Shaping a minibinder against a bacterial O-methyltransferase

The target is a bacterial O-methyltransferase, an enzyme that transfers methyl groups to oxygen atoms.

Target sequence: MEFVNTNVEKYLNEIIPERDSVLTEMEMFAEKKDFPIIGPLVGRLLYIVTKGAGARRVLELGSGFGYSAYWFAKAVGKDGTVVCTEGSEENQELAQGFFRRGRITERIEFLVGDALKLIDKLDGEFDIVFVDIDKASYPKALKKAVHKIRKGGLLIADDVLWKGKIFDKKPDADTAGILTFNRLLYTSKDLFTSIVPVRNGISISLKL

The site is a pair of helical stretches and their adjoining loops, with both nonpolar and charged side chains. The binder has 69 residues and meets it with two helices.

Starting binder: SGLSPGERIARDRAIAYALMDLFEEIGPKDAERKKLVRKYGEGATPREKDLKAQIDALMRQVEALMSLQ

Structure prediction before any mutation:
């Protein structure tokens, strides 16, 4: 069974508006470099959820060259903040270039380092924490993130259906990490969760 | 003597937390192994082979816990 019919994704990609020039450039750059990004269908979902929640402070665990952060930055507006974490200084430099052209630099705090160590050093709570790091690290990310989300805030994770690898009878470490994460979400006393089957699966969890 | 719905959730949570503890150990080892594979190729270094063996041993524990769910 396919999680998302490829014709459905094709149709949706054909009918959505073109993004602004900066997002379009990021999408072309990612395609040319074979760099994984969430893509515009998920980006639009993140915008809607962030804007609808009135979120002002977003934390990303795993920012890459800033594609998802750009969507969050547009949604939180000029008075909001997106705290990015990324292991690569090269990706930070790329992201800063895109953010400058998009006139959103003032909304970004971009930290280079291990996301799971950096999160321990961040003060206060966030309205949204977005998880998009190595998949075997998802359970640890959840453990740390849940305490950083305000009551009524959201935990959002990419790749939680892993293009059907969740059905593998003998999962590898990445797949087992995702399966463990999904189990933790649905057994949690602190989170109310729905997994949305768009692209590689997005979990959206409300902090109770 | 079966488990109530609440008791099943509590047991499943305990299993999930045990799995989470295993992944705190697996995660860093897997990240290092992937870097070595990217740089030198799979099976190319003694360190990568050692990490793979350690991960495989931990994954057997993961598989055992998952079978309880």
């Amino acid at each position: 069974m396919e999680f998302v019919n490829t014709n459905v994704e094709k149709y949706l990609n054909e009918i959505i508006p073109e993004r602004d020039s900066v997002l379009t450039e990021m999408e072309m750059f990612a395609e040319k470099k074979d760099f994984p990004i969430i893509g515009p269908l998920v980006g639009r979902l993140l915008y809607i959820v962030t804007k609808g929640a009135g979120a002002r402070r977003v934390l990303e665990l795993g920012s890459g060259f800033g594609y998802s952060a750009y969507w969050f930055a547009k949604a939180v507006g000029k008075d909001g903040t997106v705290v990015c974490t990324e292991g690569s200084e090269e990706n930070q430099e790329l992201a800063q270039g895109f953010f400058r052209r998009g006139r959103i630099t003032e909304r970004i705090e971009f930290l280079v380092g291990d996301a799971l160590k950096l999160i321990d050093k961040l003060d206060g709570e966030f309205d949204i924490v977005f998880v998009d790091i190595d998949k075997a690290s998802y359970p640890k990310a959840l453990k740390k993130a849940v305490h950083k989300i305000r009551k009524g805030g959201l935990l959002i994770a990419d790749d939680v259906l892993w293009k059907g690898k969740i059905f593998d009878k003998k999962p590898d470490a990445d797949t087992a990490g995702i399966l463990t994460f999904n189990r933790l979400l649905y057994t949690s006393k602190d989170l109310f969760t729905s997994i949305v089957p768009v692209r590689n699966g997005i979990s959206i969890s409300l902090k109770l | 003597s079966g488990l109530s719905p609440g008791e099943r959730i509590a047991r499943d949570r305990a299993i999930a937390y045990a799995l989470m503890d295993l992944f705190e150990e697996i995660g860093p080892k897997d990240a290092e192994r992937k870097k070595l594979v990217r740089k030198y190729g799979e099976g190319a270094t003694p360190r990568e082979k050692d990490l793979k063996a350690q991960i495989d041993a931990l994954m057997r524990q993961v598989e055992a816990l998952m079978s309880l769910q």

All structures here are computed, so every effect on binding is a prediction rather than a measurement. Each step makes substitutions in the binder and is compared with the running best, initially the starting design.

Step 1 is I9S. The binder's Ile9 grazes the target's Thr187. Does binding go up, go down or stay flat?

Prediction: Flat, so the running best stands. Ser9 finds no steady partner, and the salt bridge from binder Asp12 to target Arg183 disappears. Neither contact seems essential.

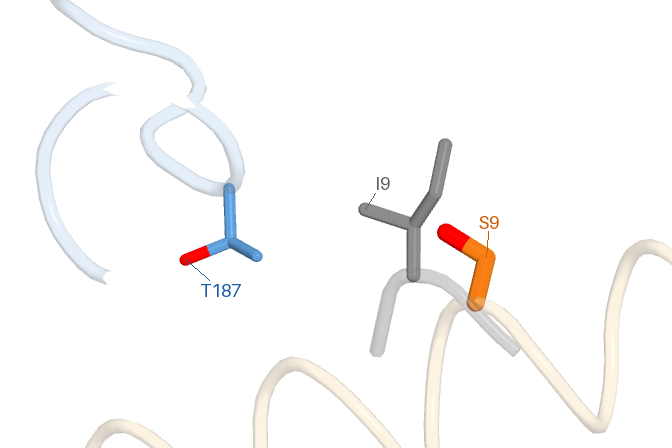
I9S near the target's Thr187, with the old side chain gray, the new one orange and target residues blue. Here and below, any dashes link polar atoms that lie close in one sampled model; the text counts only contacts that most of the models share.

Step 2 is R13A/Y17W/D30N. Arg13 hydrogen-bonds to the backbone of the target's Thr187 and lies against its like-charged Lys189. Tyr17 rests on target Leu184, and Asp30 sits near target Asp174. Does this set weaken the interaction?

Prediction: No, it is essentially unaffected, and nothing is kept. Ala13 loses contact, Trp17 stays on Leu184, and Asn30 touches target Ala136 and hydrogen-bonds to Asp174. Relief of charge repulsion may offset the lost contacts.

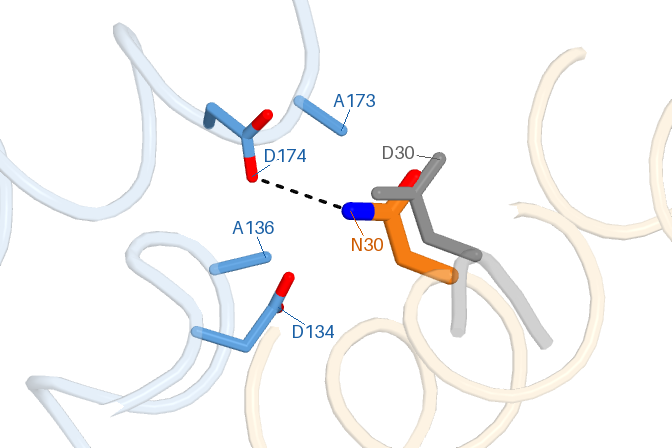
D30N among the target's Asp134, Ala136, Ala173 and Asp174.

Step 3 is Y17S/L19F/F23K. Tyr17 touches the target's Leu184 and Leu19 its Thr180, while Phe23 covers a patch formed by its Ala136, Pro139, Ala176, Gly177 and Thr180. Suppose these substitutions were introduced: what would happen to binding?

Prediction: It would probably weaken greatly, so they are dropped. The model cannot place the binder reliably. Burying a lysine's charge in that largely nonpolar patch is a plausible cause, though untested alone.

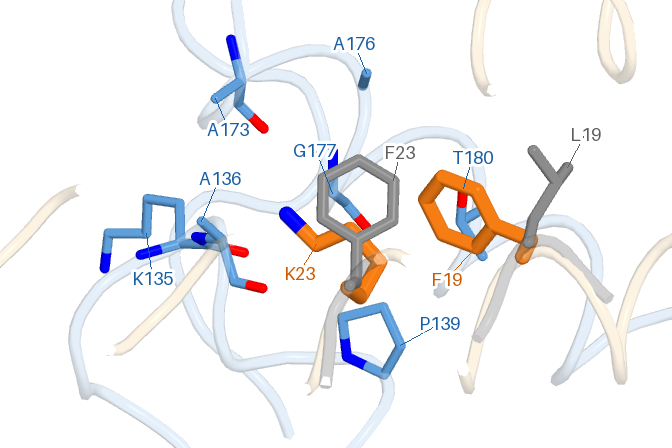
F23K and L19F laid onto the earlier pose, near the target's Ala136, Pro139 and Thr180.

Step 4 is I9V/E24R/V62Q. Ile9 and Val62 only brush the target's Thr187 and Ala176, respectively, and Glu24 forms a salt bridge with its Lys143. Up, down or flat?

Prediction: Far down, with no dependable bound structure, and the variant is discarded. Arg24 would set a positive charge against Lys143, although the other substitutions may contribute.

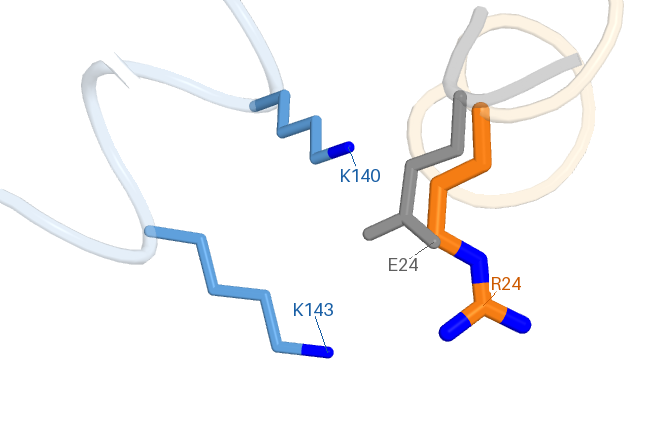
E24R beside the target's Lys140 and Lys143.

Step 5 is F23N, replacing the ring that covers the target's patch around Pro139 and Gly177. Does it weaken the interaction?

Prediction: Yes, it does, and Phe23 stays. Asn23 touches Pro139 and hydrogen-bonds to target Thr180 and the Gly177 backbone, but leaves target Ala136 and Ala176. Those bonds apparently cannot repay the lost nonpolar coverage.

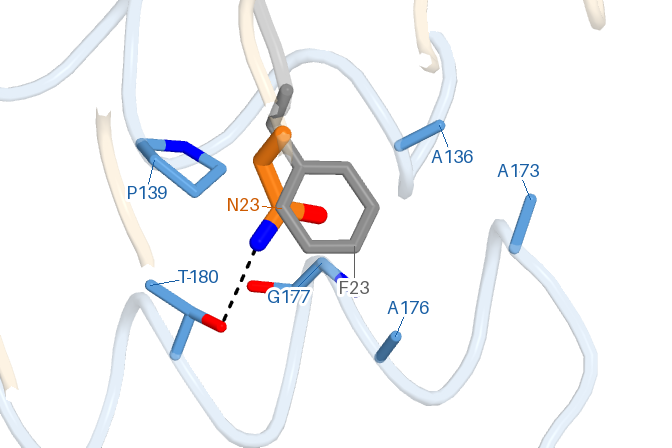
F23N among the target's Ala136, Pro139, Ala176, Gly177 and Thr180.

Step 6 is D12S/M20F/Q69I. Asp12 pairs with the target's Arg183, Gln69 hydrogen-bonds to that arginine, and Met20 lies on target Pro139 and Leu184. What would this trio do to binding?

Prediction: Probably very little, and it is not adopted. Phe20 extends to target Leu142 and Lys143, while Ser12 gives up the salt bridge and Ile69 touches Arg183 without a hydrogen bond. Added packing may balance the polar losses.

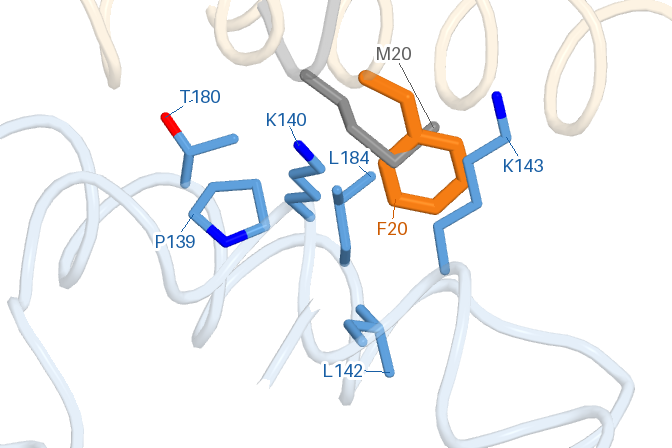
M20F near the target's Pro139, Leu142, Lys143 and Leu184.

Step 7 is M59G. Met59, on the binder's second helix, leans on the target's Ala173. Is binding up, down or flat?

Prediction: Sharply down, so Met59 remains. No trustworthy arrangement emerges. Glycine removes the side chain and tends to destabilize helices, and either effect could be responsible.

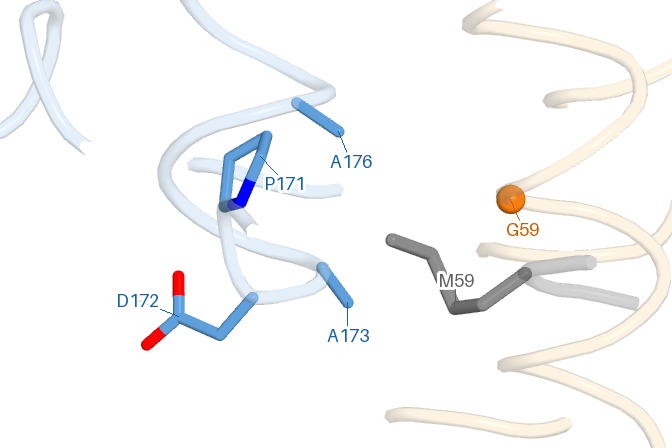
M59G near the target's Pro171, Asp172, Ala173 and Ala176.

Step 8 is Y17N/E24D/M59W. The original residues meet the target's Leu184, Lys143 and Ala173, respectively. Does the combination weaken the interaction?

Prediction: Yes, severely, and it is set aside. The binder's placement becomes uncertain. Tryptophan may be too bulky, or aspartate too short to reach Lys143, but no single cause can be separated out.

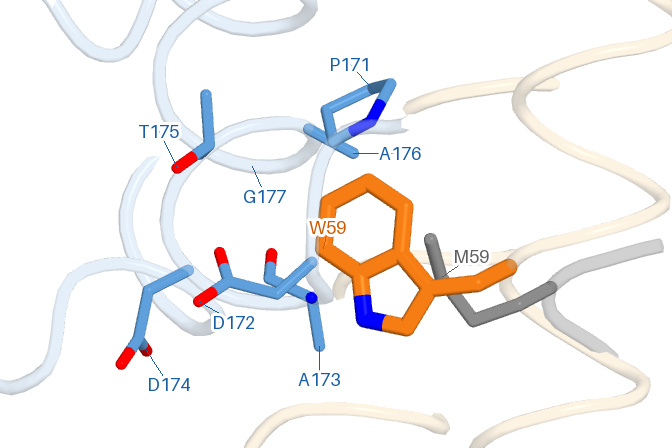
M59W laid onto the earlier pose, near the target's Pro171, Ala173 and Ala176.

Step 9 is G27A. Gly27 makes only glancing contact with the target's Ala136 and Ser137. Suppose alanine took its place: what would happen?

Prediction: Binding would likely improve, and this becomes the running best. The new methyl group settles against Ala136, probably filling a small gap, and alanine also favors a helix more than glycine does.

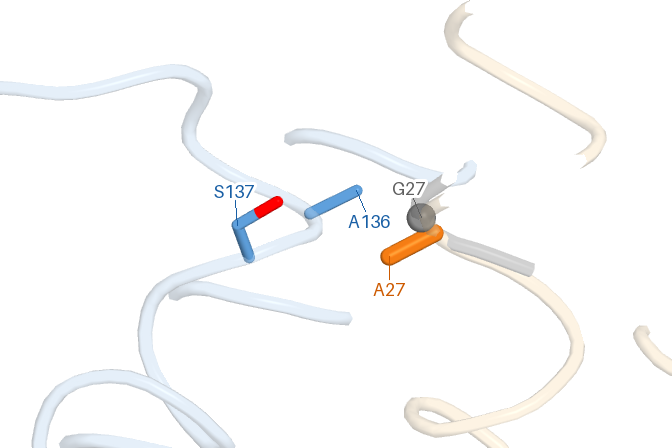
G27A beside the target's Ala136 and Ser137.

Step 10 is R13H/M20Q/F23M. Arg13 contacts the target's Thr187 and Lys189, Met20 its Pro139, Lys143 and Leu184, and Phe23 its nonpolar patch. Which way does binding move: up, down or flat?

Prediction: Up, and all three carry forward. His13 keeps the backbone hydrogen bond to Thr187 without the repulsion from Lys189. Gln20 hydrogen-bonds to the Pro139 backbone, and Met23 covers most of the patch, suggesting that a ring is unnecessary. The credit cannot be divided among them.

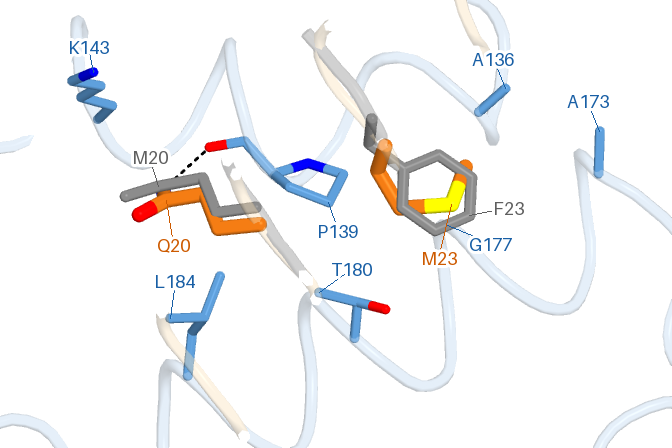
F23M and M20Q near the target's Ala136, Pro139, Thr180 and Leu184.

Step 11 is L19H/M23T/D30W. Leu19 touches the target's Thr180 and Arg183, Met23 spans the patch, and Asp30 lies by target Ala173 and Asp174. Do these substitutions weaken the interaction?

Prediction: Yes, greatly, and none survives. The model finds no convincing complex. Threonine may cover too little of the patch, as asparagine seemed to, though His19 or the bulky Trp30 could also interfere.

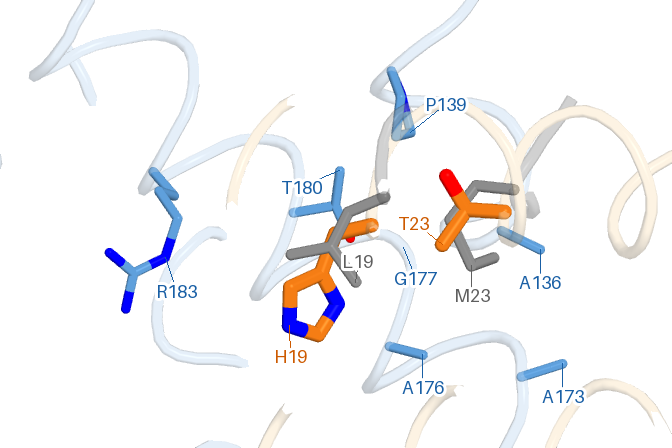
M23T and L19H near the target's Pro139, Gly177, Thr180 and Arg183.

Step 12 is A31I. Ala31 has no lasting contact with the target. What would become of binding with isoleucine there?

Prediction: Probably little change at all, and the running best holds. Ile31 reaches the target's Asp134, but a charged partner presumably offers little to a hydrophobic side chain.

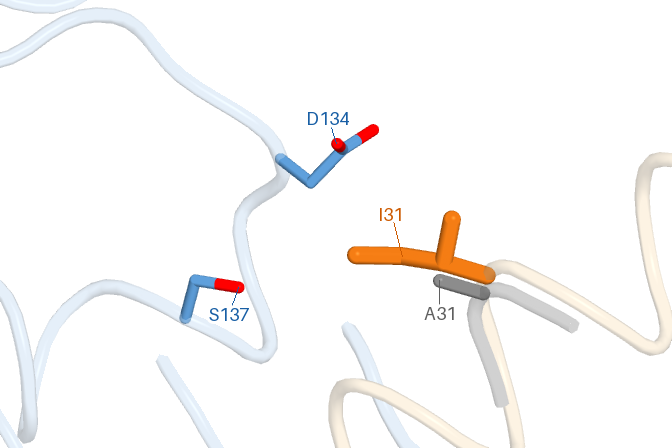
A31I near the target's Asp134 and Ser137.

Step 13 is I9L. In the running best, Ile9 has no steady partner on the target. Up, down or flat?

Prediction: Flat, and Ile9 stays. Leu9 rests against the target's Thr187, yet, as with serine, this position at the rim seems to matter little.

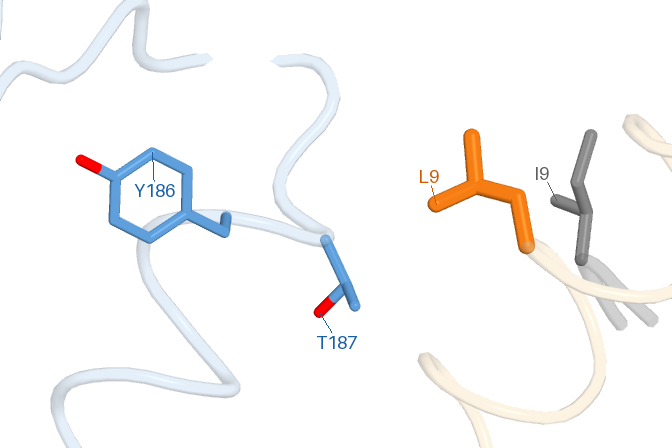
I9L near the target's Tyr186 and Thr187.

Step 14 is Y17L/A31I/E63L. Tyr17 lies on the target's Leu184, Ala31 has no steady contact, and Glu63 skims target Lys170 and Pro171. Does this weaken the interaction?

Prediction: No, it tightens, giving a new running best. Leu63 packs against Pro171, Ile31 meets target Asp134, and Leu17 just grazes Leu184. Since A31I alone changed little, the gain probably involves the others, perhaps through leucine's nonpolar fit against the proline ring.

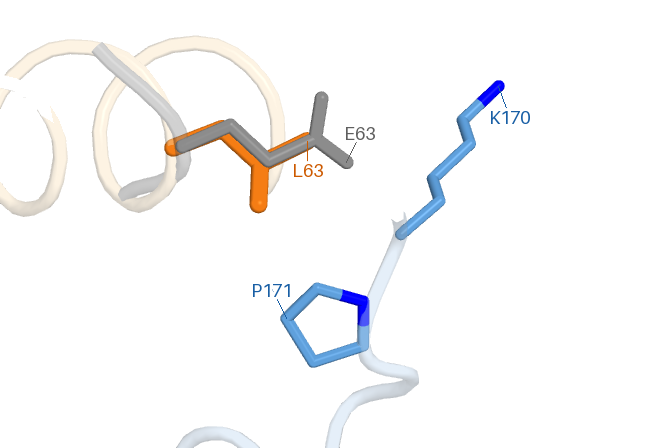
E63L beside the target's Lys170 and Pro171.

Step 15 is L19Q/Q20W/M23F. Leu19 touches the target's Thr180, Gln20 hydrogen-bonds to its Pro139 backbone, and Met23 occupies the patch. Suppose all three were changed: how would binding respond?

Prediction: It would probably weaken drastically, so the set is dropped. No reliable docking results. Phenylalanine was accommodated at position 23 earlier, so Trp20 may be crowding it, besides forfeiting the hydrogen bond; this remains a guess.

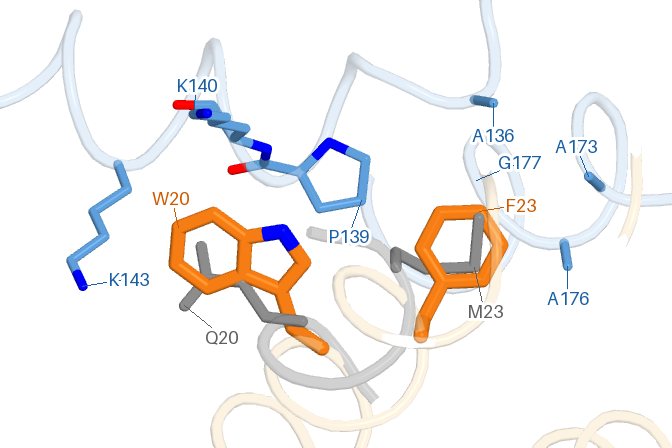
M23F and Q20W near the target's Ala136, Pro139, Lys143 and Gly177.

Step 16 is D12S/L19Q/D30N. Asp12 now only brushes the target's Arg183 and Thr187, Leu19 rests on its Thr180, and Asp30 sits near its like-charged Asp174. Is binding up, down or flat?

Prediction: Up, and all three are kept. Gln19 hydrogen-bonds to Thr180, Asn30 trades repulsion for a hydrogen bond to Asp174, and Ser12 remains marginal. Binder Lys34 also gains a salt bridge to target Asp134. Better polar matching is the likely reason, though no substitution is isolated, and Gln19 alone seems unlikely to explain step 15.

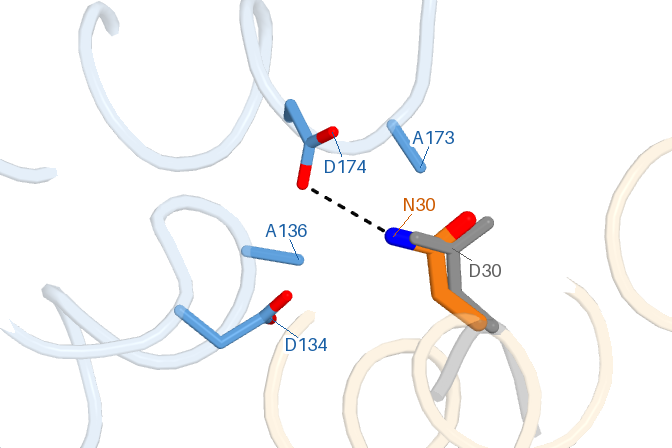
D30N near the target's Asp134, Ala136, Ala173 and Asp174.

The overall best combines steps 9, 10, 14 and 16. It is predicted to bind far better than the start, with a confidently modelled interface.

Final binder: SGLSPGERIARSHAIALAQQDLMEEIAPKNIERKKLVRKYGEGATPREKDLKAQIDALMRQVLALMSLQ

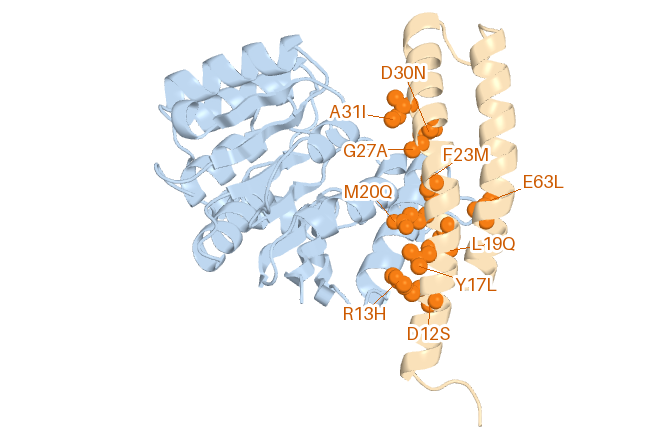
The final complex, with the target pale blue, the binder pale orange and side chains that differ from the start as orange spheres.

What does this target want from a binder? The predictions favor a sizable nonpolar side chain, methionine or phenylalanine, at binder position 23, over the target's Ala136, Pro139, Ala176 and Gly177. They also favor alanine at 27 against target Ala136, and keeping methionine at 59 on target Ala173.

With less certainty, since the evidence comes from combinations, they favor leucine at 63 on target Pro171 and neutral hydrogen-bonding residues around the core: His13 for target Thr187, Gln19 for Thr180, Gln20 for the Pro139 backbone and Asn30 for Asp174. The binder's Glu24 and Lys34 supply opposite charges to the target's Lys143 and Asp174. Binder positions 9 and 31 look permissive. The models argue against short polar or charged residues at 23, glycine at 59 and, more tentatively, a positive charge at 24 or tryptophan at 20, 30 or 59.